Q: The target is Centromere protein M from Pectinidae, possibly a single domain of it, with this sequence: MTEVENESLVLKPFDKLPLLHTATILLIGSEGVGKHDLAKSIVGIDTDVSYQVRTTVRLPLPSIKETSRPRIDFVCFIVDLTNKESFNNIEESLKYIDGRYFLGRACFVALKVKNNASRCVHLEVLTSLADHCGVPILYGGLETDAESMTLARQILTMTEIAAGFKKNVSPALIDATKIAFNLL

The starting minibinder is: SILKRLKVSYKDPDGEIVYVNKLVDISDEEGAKKHDELFEKYPELEFESEEEYKKLFKEFFGIDVDN

A: All structures and outcomes here are computed predictions of the binding interface, not measurements.

Q: What does D12L+Y19T do to the binder?

A: Predicted binding is sharply reduced. Binder Y19 hydrogen-bonds to target H36 and lies against target A39, K40 and V43. Threonine keeps only the V43 contact and the backbone pairing with target V53, probably being too short to cover that helix. Binder L12 also forfeits the salt bridge to target K65, so either substitution could be responsible.

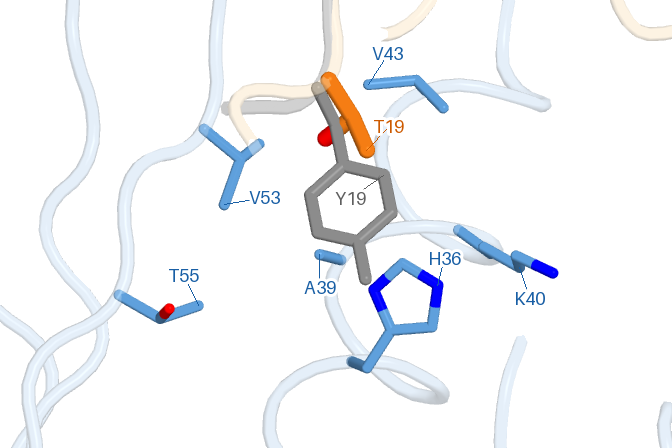
Y19T beside target H36, A39, K40, V43 and V53, with the old side chain gray, the new one orange and target residues blue. These views use one predicted model apiece and draw its polar contacts as dashes; the text counts only contacts that most of the models share.

Q: How does N21D+L23V compare with the starting design?

A: It comes out behind in the prediction. Binder N21 hydrogen-bonds to target D46, Y51 and the backbone of V43 and I45, while its own backbone pairs with Y51. Aspartate loses all this, plausibly because it cannot donate side-chain hydrogen bonds and brings negative charge near D46. Binder V23 drops the backbone bond to target S50.

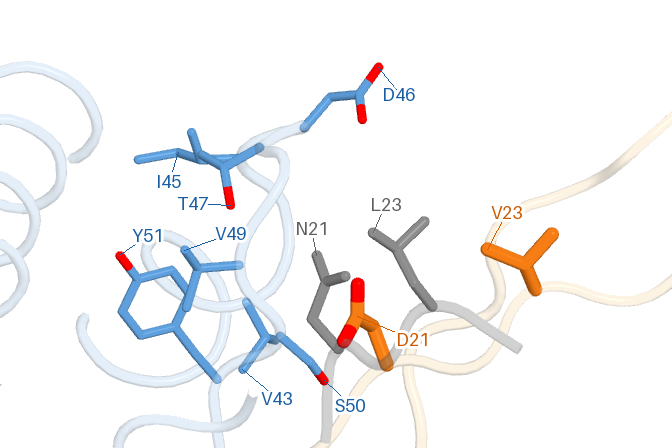
N21D+L23V with target V43, I45, D46, S50 and Y51.

Q: And K7R+N21S+F60E?

A: This candidate is computed to be favorable and becomes the incumbent. Binder R7 retains lysine's salt bridge to target D46, and its broader charged tip also hydrogen-bonds to the backbone of target V43 and G44. Binder S21 gives up asparagine's side-chain bonds but stays paired with target Y51. Binder position 60 has no lasting contact with the target as either residue.

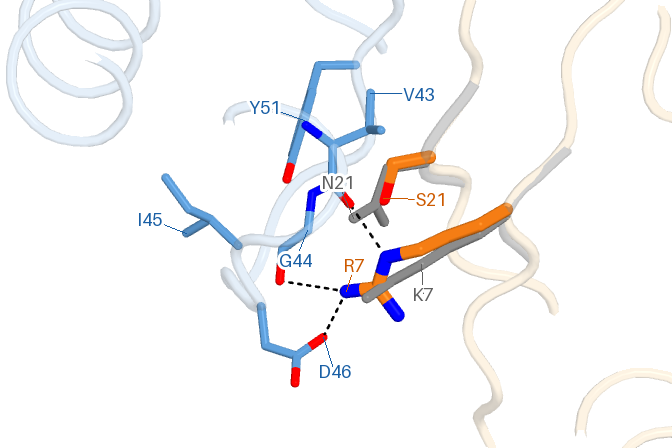
K7R+N21S with target V43, G44, I45, D46 and Y51.

Q: What if R7K+S21N restores those two original residues?

A: Predicted binding is essentially unchanged, so the incumbent stays. Binder K7 loses arginine's bonds to the target backbone while binder N21 recovers its own, suggesting two comparable ways to hold the target's 43–46 stretch. Only F60E separates this candidate from the start, which points to it as the source of the earlier gain, though the contacts do not explain why.

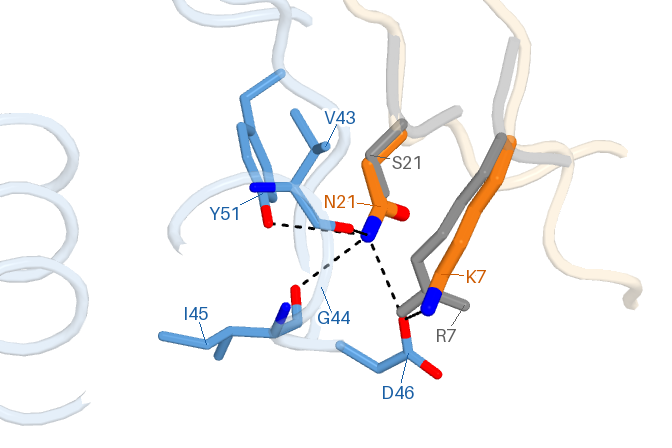
R7K+S21N with target V43, G44, I45, D46 and Y51.

Q: What happens with R5F+R7L+E44R?

A: It is predicted to weaken binding greatly. Binder R5 and R7 each form a salt bridge with target D46, and R5 also hydrogen-bonds to the backbone of target T47 and V49. Phenylalanine and leucine still touch this loop, but presumably cannot satisfy its charge and backbone oxygens. Binder R44 loses glutamate's slight contact with target K40.

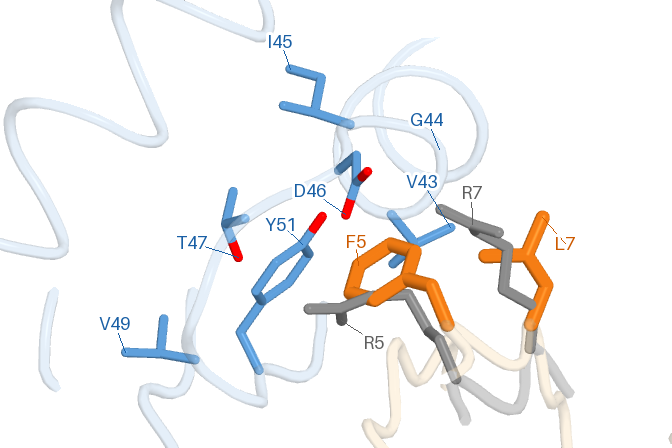
R5F+R7L with target V43, G44, D46, T47 and V49.

Q: How does R7M+S21I+N67I fare?

A: It falls far behind in the prediction. Binder M7 rests against target K40 and V43, abandoning the salt bridge to D46. Binder I21 touches target V43 but no longer pairs with Y51. Binder I67 gains contact with target Q52, which apparently cannot offset the lost polar bonds.

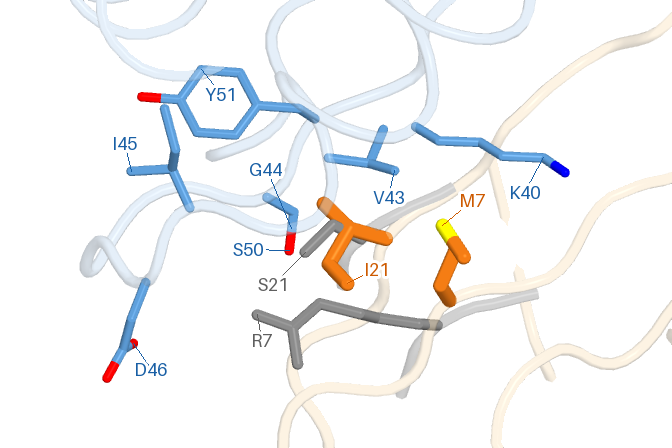
R7M+S21I with target K40, V43, G44, D46 and Y51.

Q: What about R5A+D12T+L23M?

A: The combination is computed to be unfavorable. Binder A5 is too short to reach target D46, T47 or V49, and binder T12 loses the salt bridge to target K65. Binder M23 preserves leucine's contacts with target D48, V49 and S50, making the other substitutions the likelier causes.

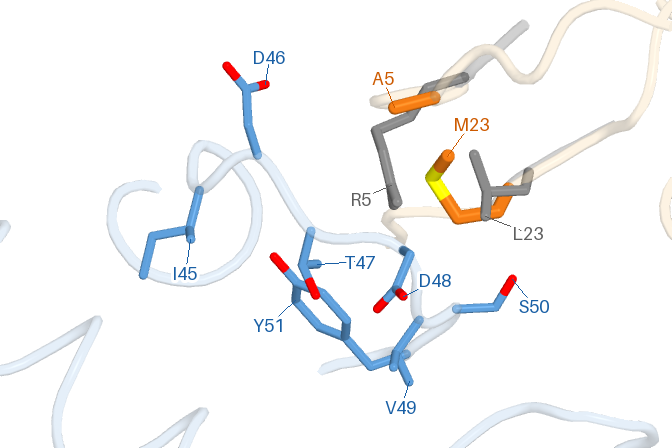
R5A+L23M with target D46, T47, D48, V49 and S50.

Q: What does D14N+H35F do?

A: Predicted binding is improved, and this becomes the incumbent. Binder N14 stays against target P62 and trades K65 for I64, while binder position 35 remains away from the interface. Binder D12 loses its salt bridge to target K65, so that bond looks dispensable. Binder E16 also no longer sits near the like-charged target E31, which may help, but neither substitution can be credited alone.

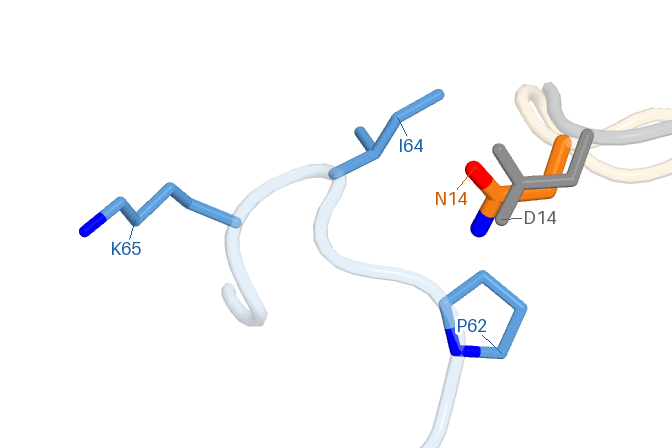
D14N with target P62, I64 and K65.

Q: How does R7M+S21W+K22V compare?

A: Predicted binding is reduced. Binder M7 again lacks the salt bridge to target D46. Binder W21 lies against target V43 and S50 without the backbone pairing to Y51, and binder V22 loses lysine's contact with S50. Binder R5 shifts from the backbone of target T47 and V49 to that of residues 43–45, suggesting that the fit along this loop is disturbed.

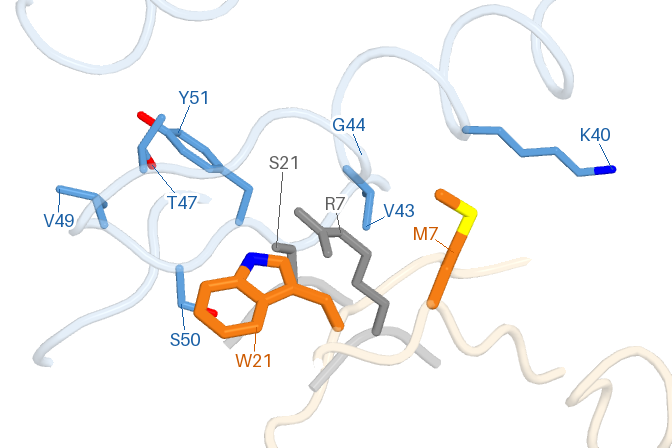
R7M+S21W with target K40, V43, G44, S50 and Y51.

Q: And R5H+E16K+S21K?

A: This candidate is predicted to weaken binding. Binder H5, shorter than arginine and mostly neutral, touches target D46 without a salt bridge. Binder K21 takes over the hydrogen bonds to the backbone of target T47 and V49, yet that does not rescue it. Binder K16 gives up glutamate's contact with target T56, and neighboring I17 loses its backbone bond to target T55.

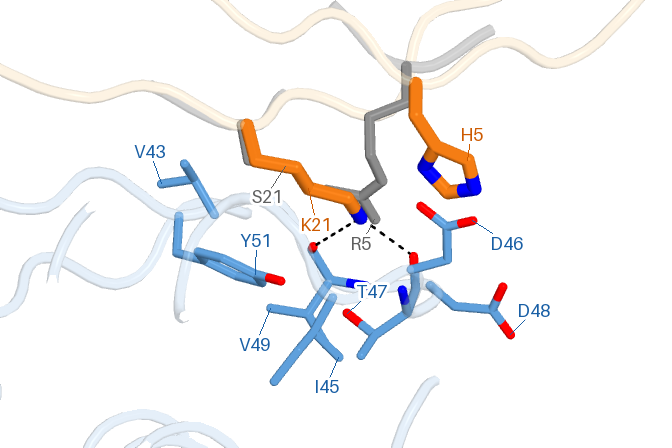
R5H+S21K with target V43, D46, T47, V49 and Y51.

Q: What is the effect of R5E+I17L+N67Q?

A: It is computed to be unfavorable. Binder E5 replaces arginine's bonds with a negative charge beside target D46, making repulsion a likely contributor. Binder L17 keeps contact with target H36 and adds backbone pairing with T55, while binder Q67 only grazes target L20, as asparagine does.

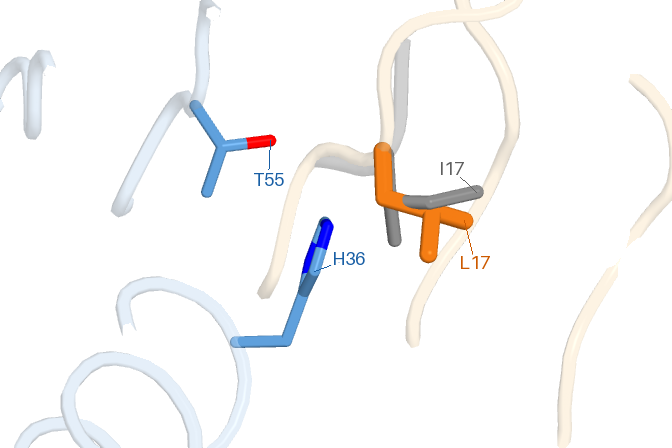
I17L with target H36 and T55.

Q: What about R5M+R7Y+S21W?

A: Predicted binding is greatly reduced. Binder M5 merely brushes target D46 and T47, and binder Y7 keeps only a contact with target V43. Binder W21 does preserve the pairing with target Y51 here, so the loss of the arginines' charge and hydrogen bonds is the more plausible explanation.

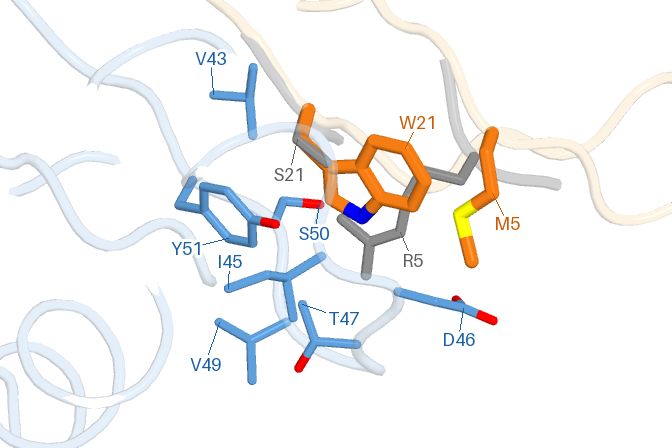
R5M+S21W with target V43, D46, T47, V49 and Y51.

Q: How does Y19E+E50Q fare?

A: It comes out behind in the prediction. Binder E19 still touches target A39 and V43 and pairs with V53, but loses the hydrogen bond to H36 and the contacts with K40 and T55. A charged side chain seems a poor replacement for a broad ring here. Binder Q50 gives up only a marginal contact with target S68.

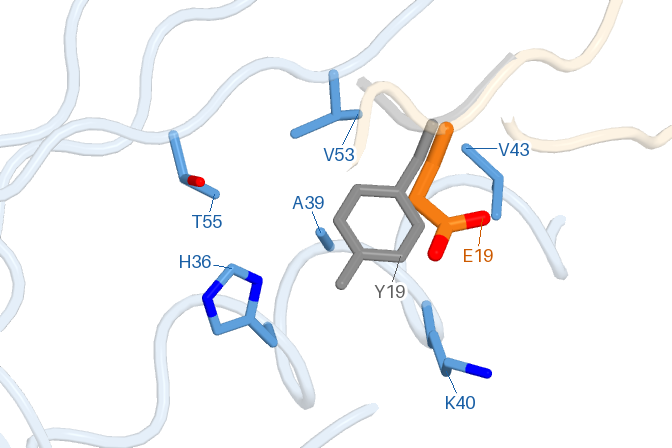
Y19E with target H36, A39, K40, V43, V53 and T55.

Q: What happens with E16N+E44L?

A: The pair is predicted to strengthen binding and becomes the incumbent. Binder N16 sits against target T55 instead of T56 and removes a negative charge from the region near target E31. Binder L44 meets target K40, probably along its nonpolar stem, where glutamate has no lasting contact. Binder R7 also gains a bond to the backbone of target I45. Either substitution, or both, may supply the benefit.

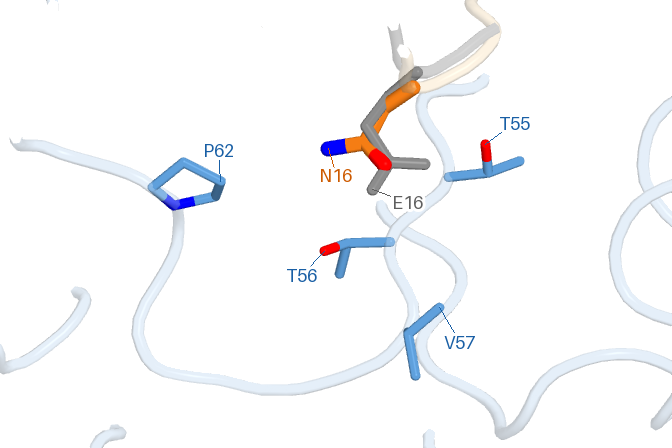
E16N with target T55, T56, V57 and P62.

Q: And N16E+S21A?

A: Predicted binding is reduced. Binder E16 leaves target T55, touches K65 and comes close to the like-charged E31. Binder A21 keeps the contact with target V43 and the pairing with Y51. This supports a neutral residue at position 16, although losing serine's hydroxyl could also matter.

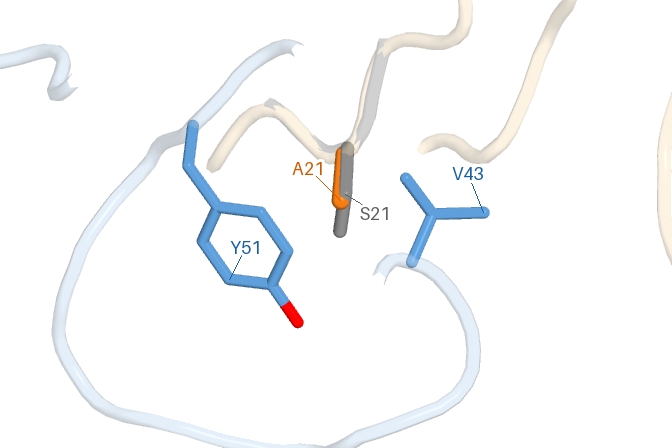
S21A with target V43 and Y51.

Q: What does I26V+I63V do?

A: The predicted outcome is about level, and the incumbent stays. Neither binder position engages the target, and each substitution removes just one carbon. Binder R7 loses its bond to the backbone of target I45, apparently at little cost.

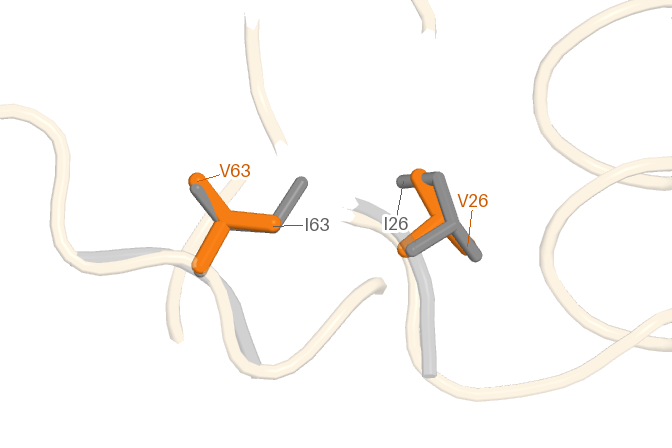
I26V+I63V, with the old binder laid onto the new pose and no target residue close enough to draw.

Q: How does V20L+L44Y compare?

A: It is computed to be unfavorable. Binder L20 makes firmer contact with target Q52 than valine does, but binder Y44 only skims target K40 and V43. Tyrosine may fit against K40 less well than leucine, and position 20 loses a branched residue well suited to a strand.

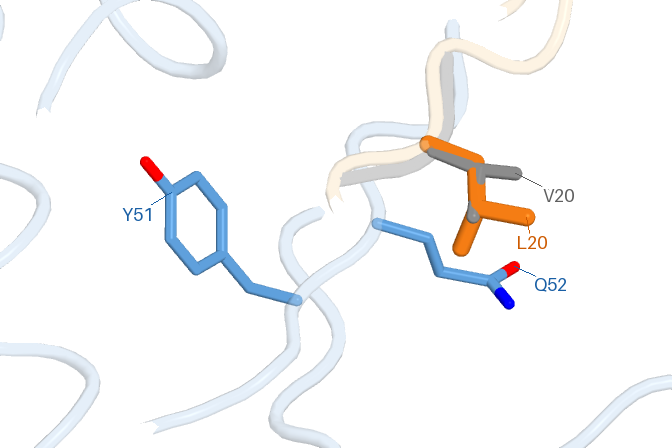
V20L with target Y51 and Q52.

Q: What about Y19W+V20M?

A: This candidate comes out behind in the prediction. Binder W19 covers the same target surface as tyrosine, plus V53, but lacks the hydrogen bond to H36. Binder M20 reaches target Q52, while binder N16 and I17 lose contact with target T55 and H36, respectively. The larger ring may displace its neighbors, though its effect is not isolated.

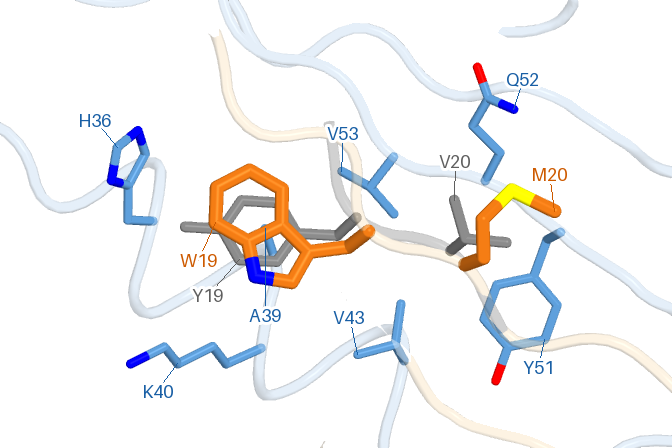
Y19W+V20M with target H36, A39, K40, V43, Q52 and V53.

Q: Which design is best overall?

A: The incumbent carrying K7R+D14N+E16N+N21S+H35F+E44L+F60E, which comes out far ahead of the start and has a confidently predicted interface. Its sequence is: SILKRLRVSYKDPNGNIVYVSKLVDISDEEGAKKFDELFEKYPLLEFESEEEYKKLFKEEFGIDVDN

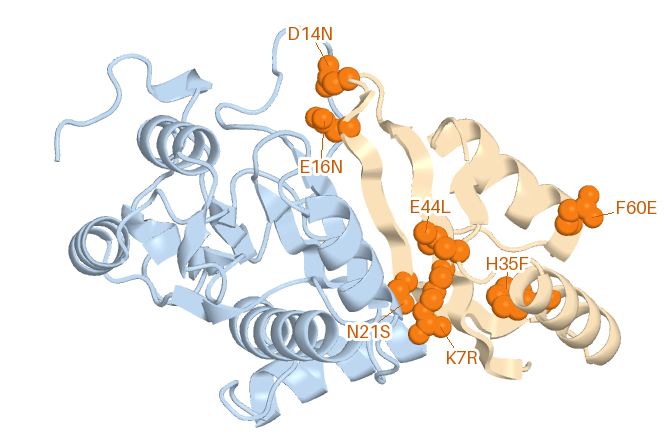
The whole final complex, with the target pale blue, the binder pale orange and side chains that differ from the start as orange spheres.

Q: What does this target want from a binder?

A: The predictions favor a binder strand, residues 17–23, paired backbone to backbone with target Y51, V53 and T55. On it, tyrosine at 19 covers the target helix at A39, K40 and V43 and hydrogen-bonds to H36. Position 21 accepts a small, neutral polar residue, serine with R7 or asparagine with K7, while binder L23 rests against target D48 and V49.

On the neighboring binder strand, they favor arginine at 5 and arginine or lysine at 7, offering positive charge to target D46 and hydrogen bonds to the backbone around it. At the margins, the best design has asparagine at binder 14 and 16 and leucine at 44 against target K40. Its F35 and E60 also arrive with predicted gains that direct contacts do not explain.

The predictions argue against nonpolar replacements at binder 5 and 7, acidic residues near target D46 or E31, bulky residues at binder 21, and replacing binder Y19. Because the substitutions come in combinations, these preferences are inferences from recurring patterns.